Editing a nanobody against a bacterial DUF3850 domain-containing protein

The target was a bacterial DUF3850 domain-containing protein: MIHQLKVLPDYYQAVIDRRKTFEIRKNDRDFQVGDLVILKEFDGAEFTKRNAKAQITYICDYAQSEDYVVFSIKLIEIGSGRECQNVLT

The starting nanobody, numbered sequentially rather than by an antibody scheme, was: EVQLVESGGGLVQAGGSLGLSCSASGLILSIGLTGWYRQAPGKQREFVARITASGDTKYADTVKGRFTISRDNAKNTVYLQMNSLKPEDTAVYYCSSITEPDDEYWGQGTLVTVSS

Every structure and outcome described here was predicted by computation, and none was measured in an experiment.

The first round put lysine in place of Arg50, in the nanobody's CDR2, where the arginine made a hydrogen bond to the backbone of the target's Asp43. The variant was predicted to bind far more weakly, and the starting design stayed. The new complex could not be modelled reliably. Since lysine kept the positive charge, the position probably depended on arginine's reach or its flat, hydrogen-bonding guanidinium group.

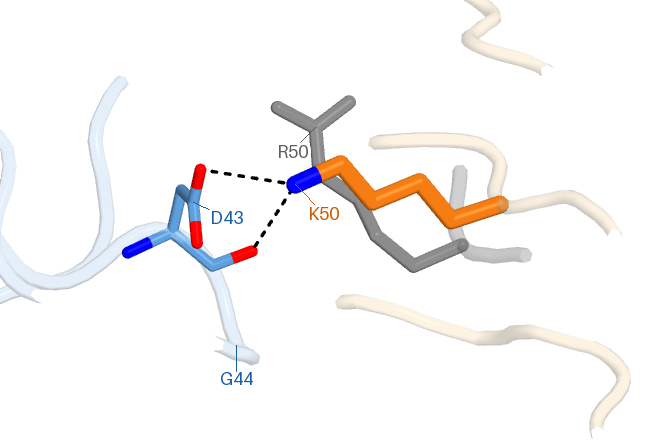
Lysine in place of Arg50 near the target's Asp43 and Gly44, with the old side chain gray, the new one orange and target residues blue. Here and below, any dashes link polar atoms that lie close in one sampled model; the text follows the consensus of the predictions, so the two can differ.

Next came methionine in place of Lys58, also in CDR2. The lysine lay against the target's Asp43 and formed salt bridges with both Asp43 and Glu46. This edit was expected to reduce affinity sharply and was dropped. No trustworthy arrangement of the two proteins emerged, but methionine is roughly lysine's size without the charge, so losing the attraction to that acidic loop was the likely cause.

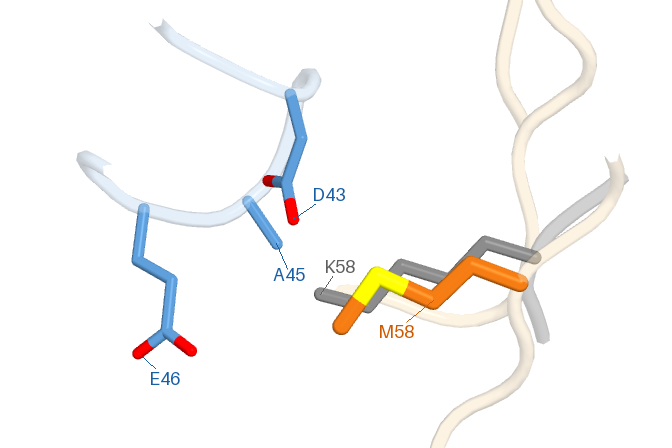
Methionine in place of Lys58, beside the target's Asp43, Ala45 and Glu46.

The third round moved to CDR1, with phenylalanine in place of Leu33, which nestled against the target's Leu8, Asp43 and Gly44. The design was predicted to bind worse, so leucine stayed. The ring's contacts were too uncertain to read. Both residues are hydrophobic, which suggested that the trouble lay in fitting a larger, stiffer group into that space.

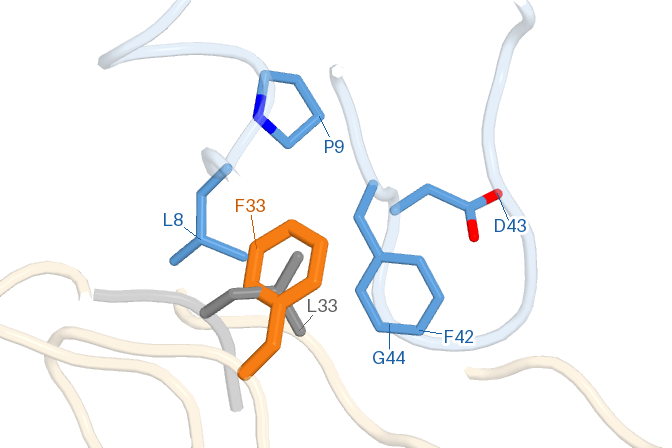
Phenylalanine in place of Leu33, among the target's Leu8, Pro9, Phe42, Asp43 and Gly44.

One position back in CDR1, round four tried histidine in place of Gly32, which only grazed the target's Leu8. Predicted binding was essentially unchanged, and the edit was not carried forward. The histidine did make a hydrogen bond to the target's Tyr11. Polar groups give up bonds to water in order to pair with each other, so the exchange may simply have broken even.

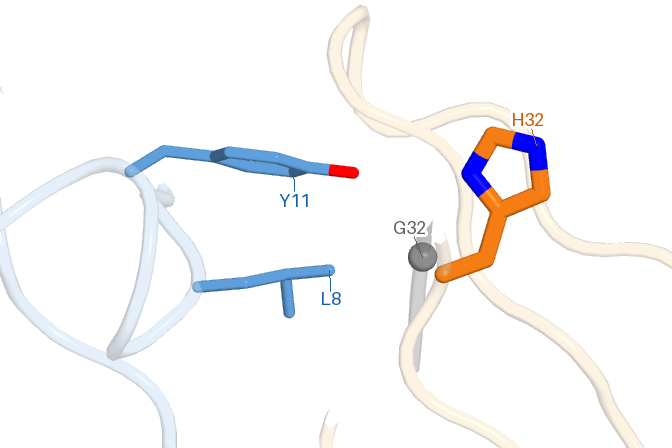
Histidine in place of Gly32, with the target's Leu8 and Tyr11.

Round five combined two CDR2 edits, tyrosine in place of Arg50 and methionine in place of Ser54. The arginine bonded to the backbone of the target's Asp43, while the serine hydrogen-bonded to the target's Asp10 through both backbone and side chain. Together the edits were expected to hurt binding badly, and neither was kept. The variant could not be placed on the target with confidence. Losing arginine had already proved costly in the predictions, and methionine lacks serine's hydroxyl, but the two effects could not be separated.

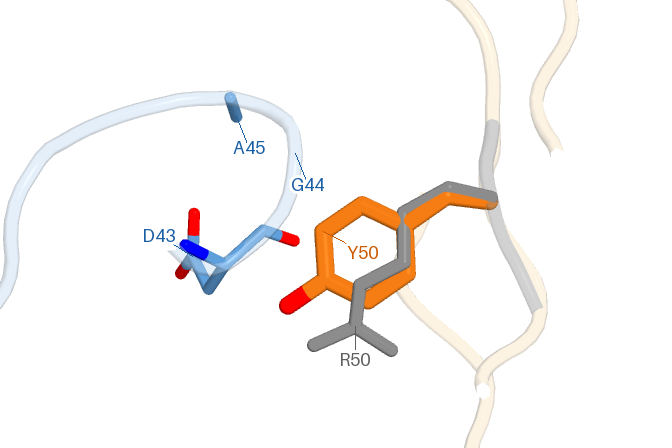
Tyrosine in place of Arg50 near the target's Asp43, Gly44 and Ala45, with the variant laid onto the earlier design's pose.

The sixth round put isoleucine in place of Leu33, the CDR1 residue resting on the target's Leu8, Asp43 and Gly44. This nanobody was predicted to bind far worse and was set aside. Its contacts could not be assigned reliably. Isoleucine has the same atoms as leucine but branches closer to the backbone, so, taken with phenylalanine, it suggested that the site needed leucine's particular shape as well as its hydrophobicity.

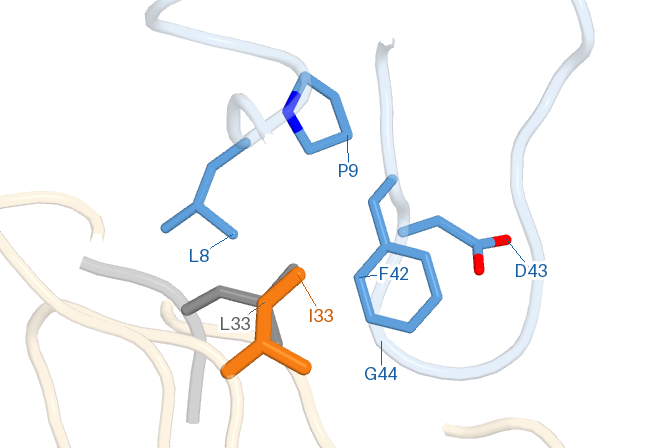
Isoleucine in place of Leu33, surrounded by the target's Leu8, Pro9, Phe42, Asp43 and Gly44.

Round seven turned to CDR3, with tryptophan in place of Glu100. The glutamate leaned on the target's Tyr11 and sat near a like charge, the target's Glu23. The variant was predicted to bind more weakly, leaving the starting sequence as the best design so far. No dependable model of the complex resulted. Any relief from charge repulsion was perhaps outweighed by the difficulty of accommodating so large a ring.

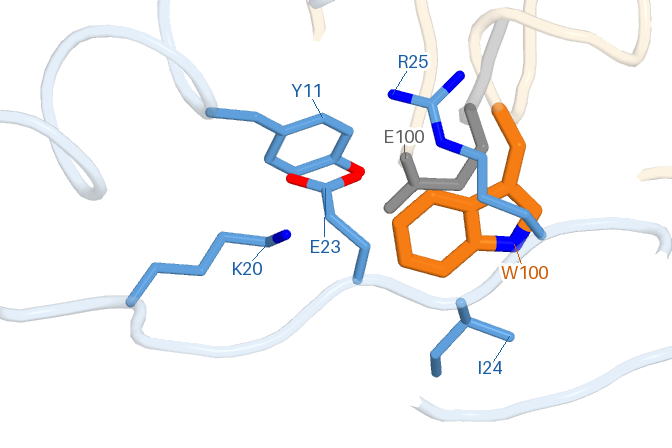
Tryptophan in place of Glu100, near the target's Tyr11, Lys20 and Glu23.

In round eight the edit was asparagine in place of Pro101, a CDR3 residue that touched the target's Lys6, Val7 and Arg25. The design was predicted to bind far more tightly and became the best design so far. The asparagine settled against a different target residue, Ile24, and in this design the nanobody's Glu100 formed a salt bridge with the target's Lys20. Proline restricts the backbone, so replacing it plausibly let the loop find a better fit, with a neutral polar group beside the target's strand.

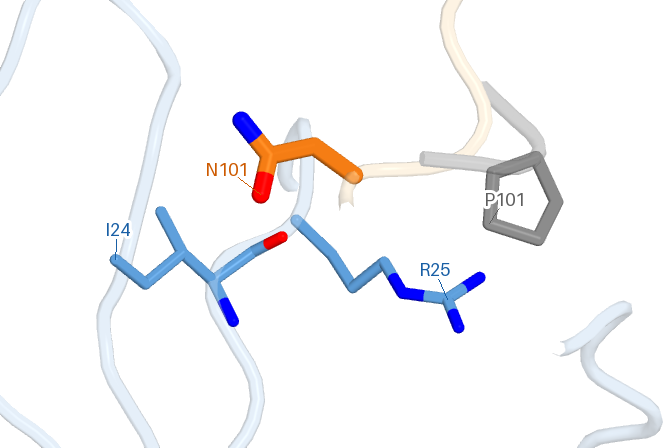
Asparagine in place of Pro101 by the target's Ile24 and Arg25, with the old binder laid onto the new pose.

From that design, round nine tried aspartate in place of Asn101, the residue now lying against the target's Ile24. The modelled interface deteriorated, and asparagine was retained. The aspartate instead touched and hydrogen-bonded to the target's Tyr68. Elsewhere, the nanobody's Leu33 gained contact with the target's Pro9, but the nanobody's Glu104 lost a salt bridge to the target's Lys6. Another negative charge in an already acidic CDR3 may have shifted the loop.

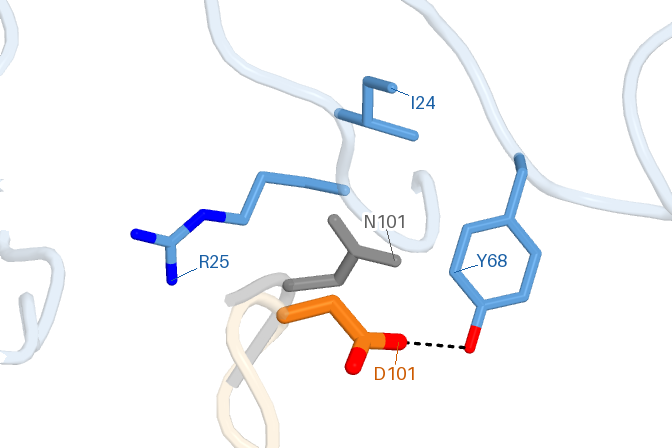
Aspartate in place of Asn101, with the target's Ile24, Arg25 and Tyr68.

The tenth round put threonine in place of Asp103, the CDR3 residue hydrogen-bonded to the target's Tyr68. The edit was expected to reduce affinity and was discarded. Threonine still bonded to Tyr68, so the contacts did not explain the difference. Possibly a charged carboxylate made a better partner for the tyrosine hydroxyl than a neutral group did.

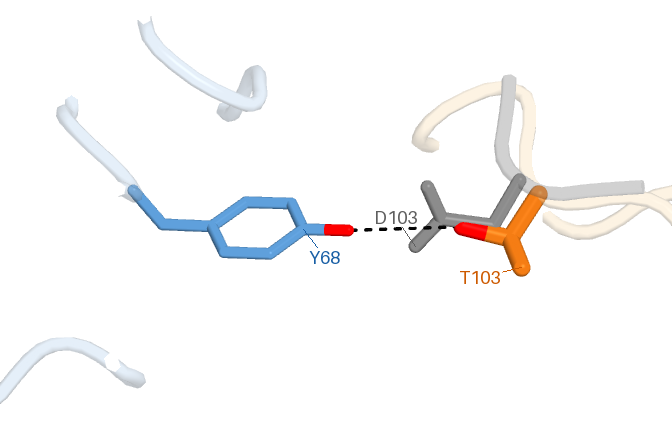
Threonine in place of Asp103, next to the target's Tyr68.

Round eleven paired tyrosine in place of Glu100 with asparagine in place of Asp103. The glutamate touched the target's Tyr11 and Lys20, forming a salt bridge with the latter, and the aspartate bonded to the target's Tyr68. This variant was predicted to bind worse, and both edits were dropped. The new tyrosine lay against the target's Tyr11 and Ile24, without the salt bridge, while the asparagine kept the bond to Tyr68. Each edit removed a negative charge, and one added a ring; either could have been responsible.

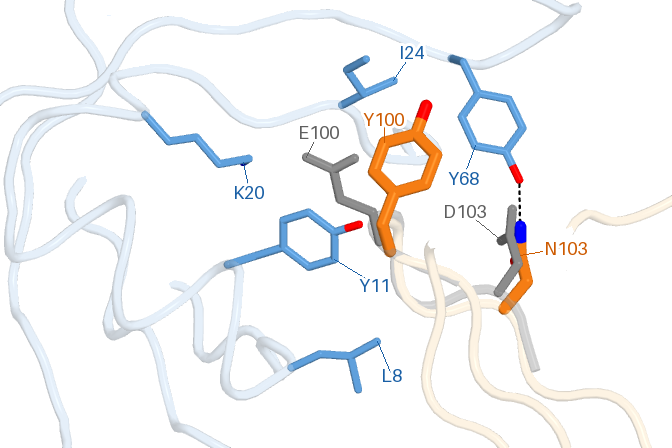
Tyrosine in place of Glu100 and asparagine in place of Asp103, with the target's Tyr11, Lys20, Ile24 and Tyr68.

Back in CDR2, round twelve introduced glutamate in place of Thr52, which made only glancing contact with the target's Asp10. The nanobody was predicted to bind much more weakly, so threonine remained. The modelling gave no reliable picture of the new contacts. A longer side chain may have crowded the neighbouring hydrogen bonds to Asp10, with repulsion between the two acids adding to the cost.

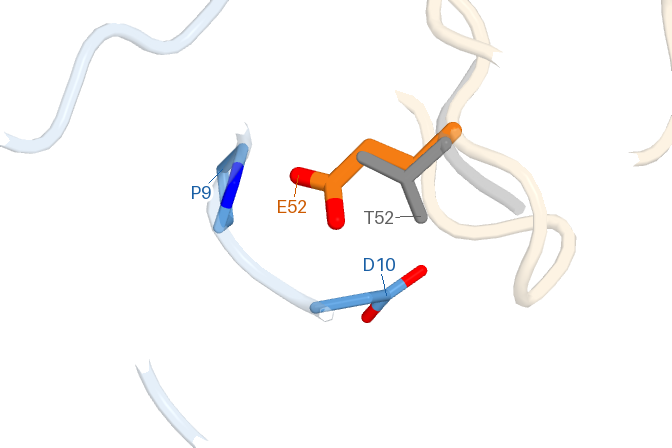
Glutamate in place of Thr52, beside the target's Pro9 and Asp10.

Round thirteen put phenylalanine in place of Asp102, a CDR3 residue that rested on the target's Lys6 and formed a salt bridge with it. The modelled interface improved, making this the best design so far. The ring kept contact with Lys6 and also reached the target's Val7, Leu8 and Phe42, while the nanobody's Asp103 now pressed against the target's Tyr68. In exchange, the nanobody's Ile98 lost contact with Phe42, and its Glu104 lost the salt bridge to Lys6. Covering that hydrophobic patch was apparently worth more than the charge pairs given up.

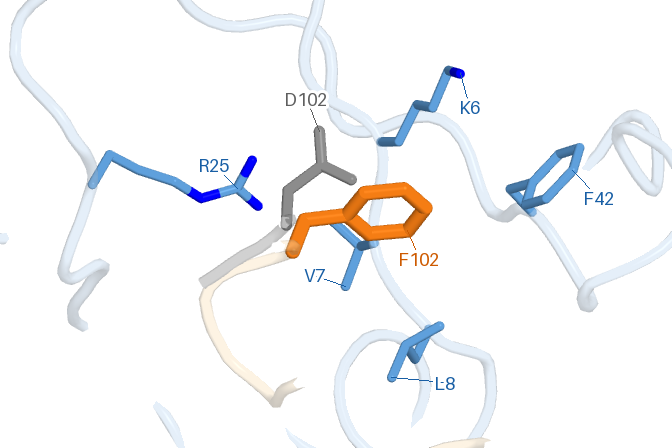
Phenylalanine in place of Asp102, among the target's Lys6, Val7, Leu8, Arg25 and Phe42.

With Asn101 and Phe102 now in the nanobody, round fourteen tried lysine in place of Thr52, which still just brushed the target's Asp10. The edit was expected to hurt binding and was not kept. The lysine lay against the target's Pro9, and the hydrogen bonds from the nanobody's Ala53 and Ser54 to Asp10 disappeared. Long side chains of both charges had now fared poorly here, suggesting that a compact residue let this part of CDR2 sit close to the target.

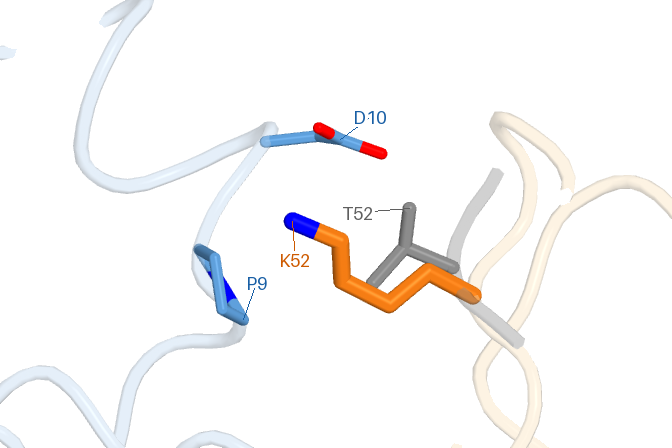
Lysine in place of Thr52, beside the target's Pro9 and Asp10.

Round fifteen brought arginine in place of Ile31 in CDR1 and serine in place of Asn101 in CDR3. The isoleucine's backbone hydrogen-bonded to the target's Tyr11, and the asparagine touched the target's Ile24. The pair was expected to enhance affinity, and both edits entered the best design so far. Arginine preserved the same backbone bond, while serine made a new hydrogen bond to the backbone of Ile24. A short hydroxyl side chain meeting the strand offered a plausible explanation, although this round could not divide the credit.

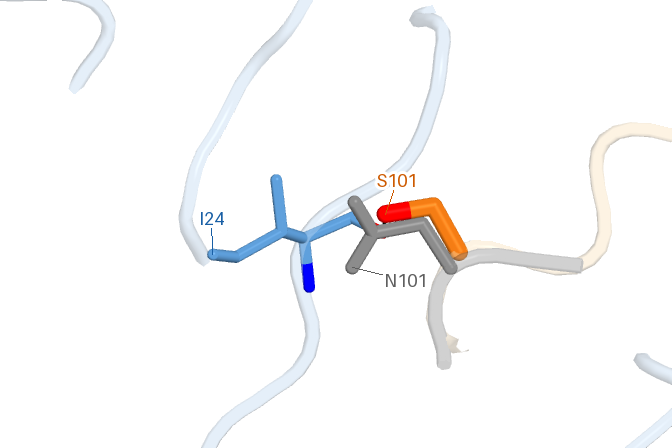
Serine in place of Asn101, next to the target's Ile24.

The sixteenth round put leucine in place of Arg31, whose link to the target's Tyr11 ran through its backbone. The variant was predicted to bind about as well, and arginine stayed. Leucine made the same bond, as isoleucine had. The side chain here therefore seemed to matter little, which pointed indirectly to the nanobody's Ser101 as the source of the preceding gain.

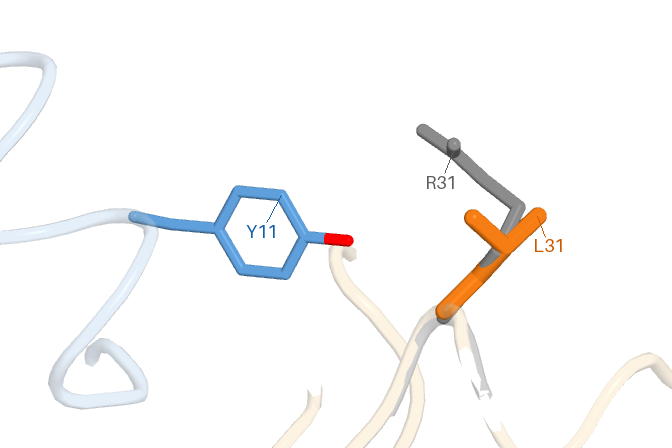
Leucine in place of Arg31, next to the target's Tyr11.

Then came tryptophan in place of Ile98, a CDR3 residue in contact with the target's Leu8. Expected affinity hardly moved, and the edit was left behind. Tryptophan touched both Leu8 and Phe42 of the target, while the nanobody's Leu33 and Tyr37 gained contact with the target's Pro9 and Gly44, respectively. There seemed to be room for a large hydrophobic group, but the contacts did not show why the extra packing brought no benefit.

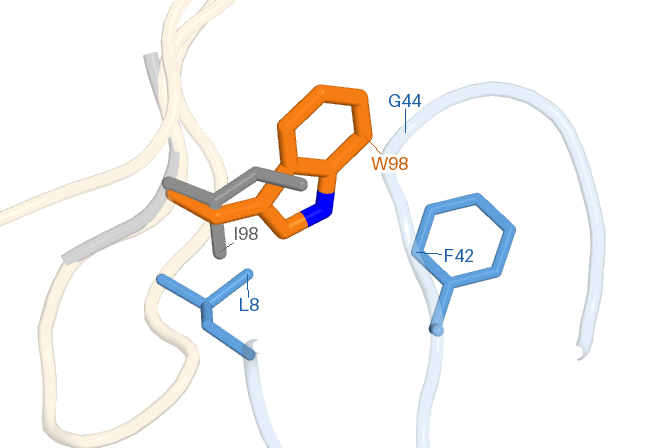
Tryptophan in place of Ile98, with the target's Leu8, Phe42 and Gly44.

Round eighteen tried isoleucine in place of Glu100, which by now touched the target's Tyr11 without a salt bridge to Lys20. Predicted binding held level, so glutamate remained. The isoleucine lay against both of those target residues. In this design the charge appeared dispensable, and the earlier setbacks involving tryptophan and tyrosine may have owed something to their bulk, though they were tried in different backgrounds.

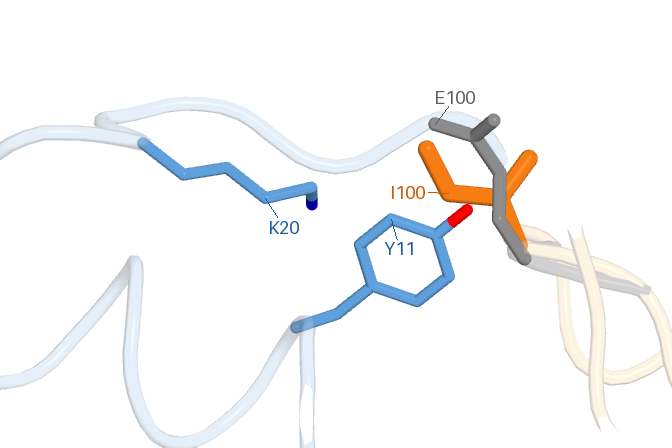
Isoleucine in place of Glu100, with the target's Tyr11 and Lys20.

Round nineteen combined asparagine in place of Ser101 with glycine in place of Asp103. The serine bonded to the backbone of the target's Ile24, and the aspartate both touched and hydrogen-bonded to the target's Tyr68. The modelled interface deteriorated severely, and neither edit was adopted. Asparagine only skimmed the target's Ile24, Arg25 and Tyr68, glycine made no lasting contact, and the nanobody's framework residue Phe47 came away from the target's Gly44. CDR3 had probably lost anchoring at both positions, perhaps with added looseness from glycine, but each edit's share was unknown.

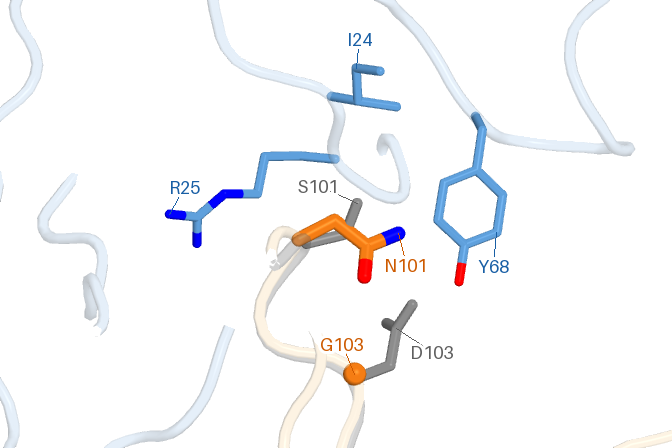
Asparagine in place of Ser101 and glycine in place of Asp103, near the target's Ile24, Arg25 and Tyr68.

The best design overall came from round fifteen and carried arginine in place of Ile31, serine in place of Pro101 and phenylalanine in place of Asp102. It was predicted to bind far better than the starting nanobody, with a confidently modelled interface.

Its sequence was: EVQLVESGGGLVQAGGSLGLSCSASGLILSRGLTGWYRQAPGKQREFVARITASGDTKYADTVKGRFTISRDNAKNTVYLQMNSLKPEDTAVYYCSSITESFDEYWGQGTLVTVSS

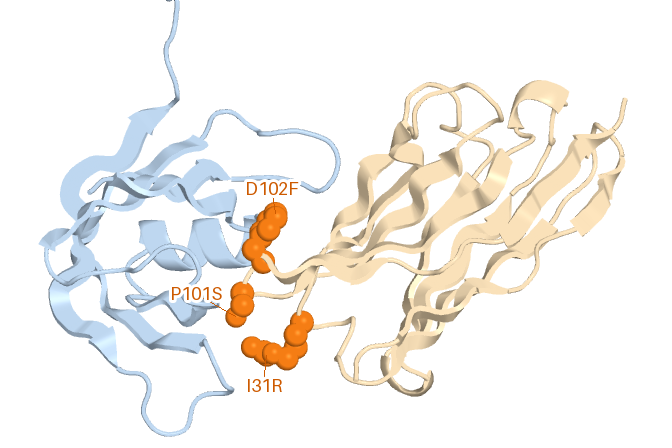
The whole final complex, with the target pale blue, the nanobody pale orange and the side chains that differ from the start as orange spheres.

So what did this target want from a binder? Around its acidic loop, from Asp43 to Glu46, the predictions favored keeping the nanobody's Arg50 for a hydrogen bond to the backbone, Lys58 for salt bridges and Leu33 for a closely fitted hydrophobic contact. The framework's Tyr37 and Phe47 met the same loop but were never varied. At the target's Asp10, the predictions favored a compact Thr52 in the nanobody, with the hydrogen bonds from Ala53 and Ser54 left intact.

In CDR3 they favored a small, neutral, polar residue at 101, with serine bonding to the backbone of the target's Ile24, a phenylalanine at 102 over the target's Val7, Leu8 and Phe42, and an aspartate at 103 facing the target's Tyr68. Nanobody positions 31, 32 and 98 tolerated the replacements tried, and 100 accepted isoleucine. The predictions argued against replacing the nanobody's Arg50 or Lys58, reshaping Leu33, lengthening residue 52, placing large rings at 100, having proline or aspartate at 101, and giving up the carboxylate at 103.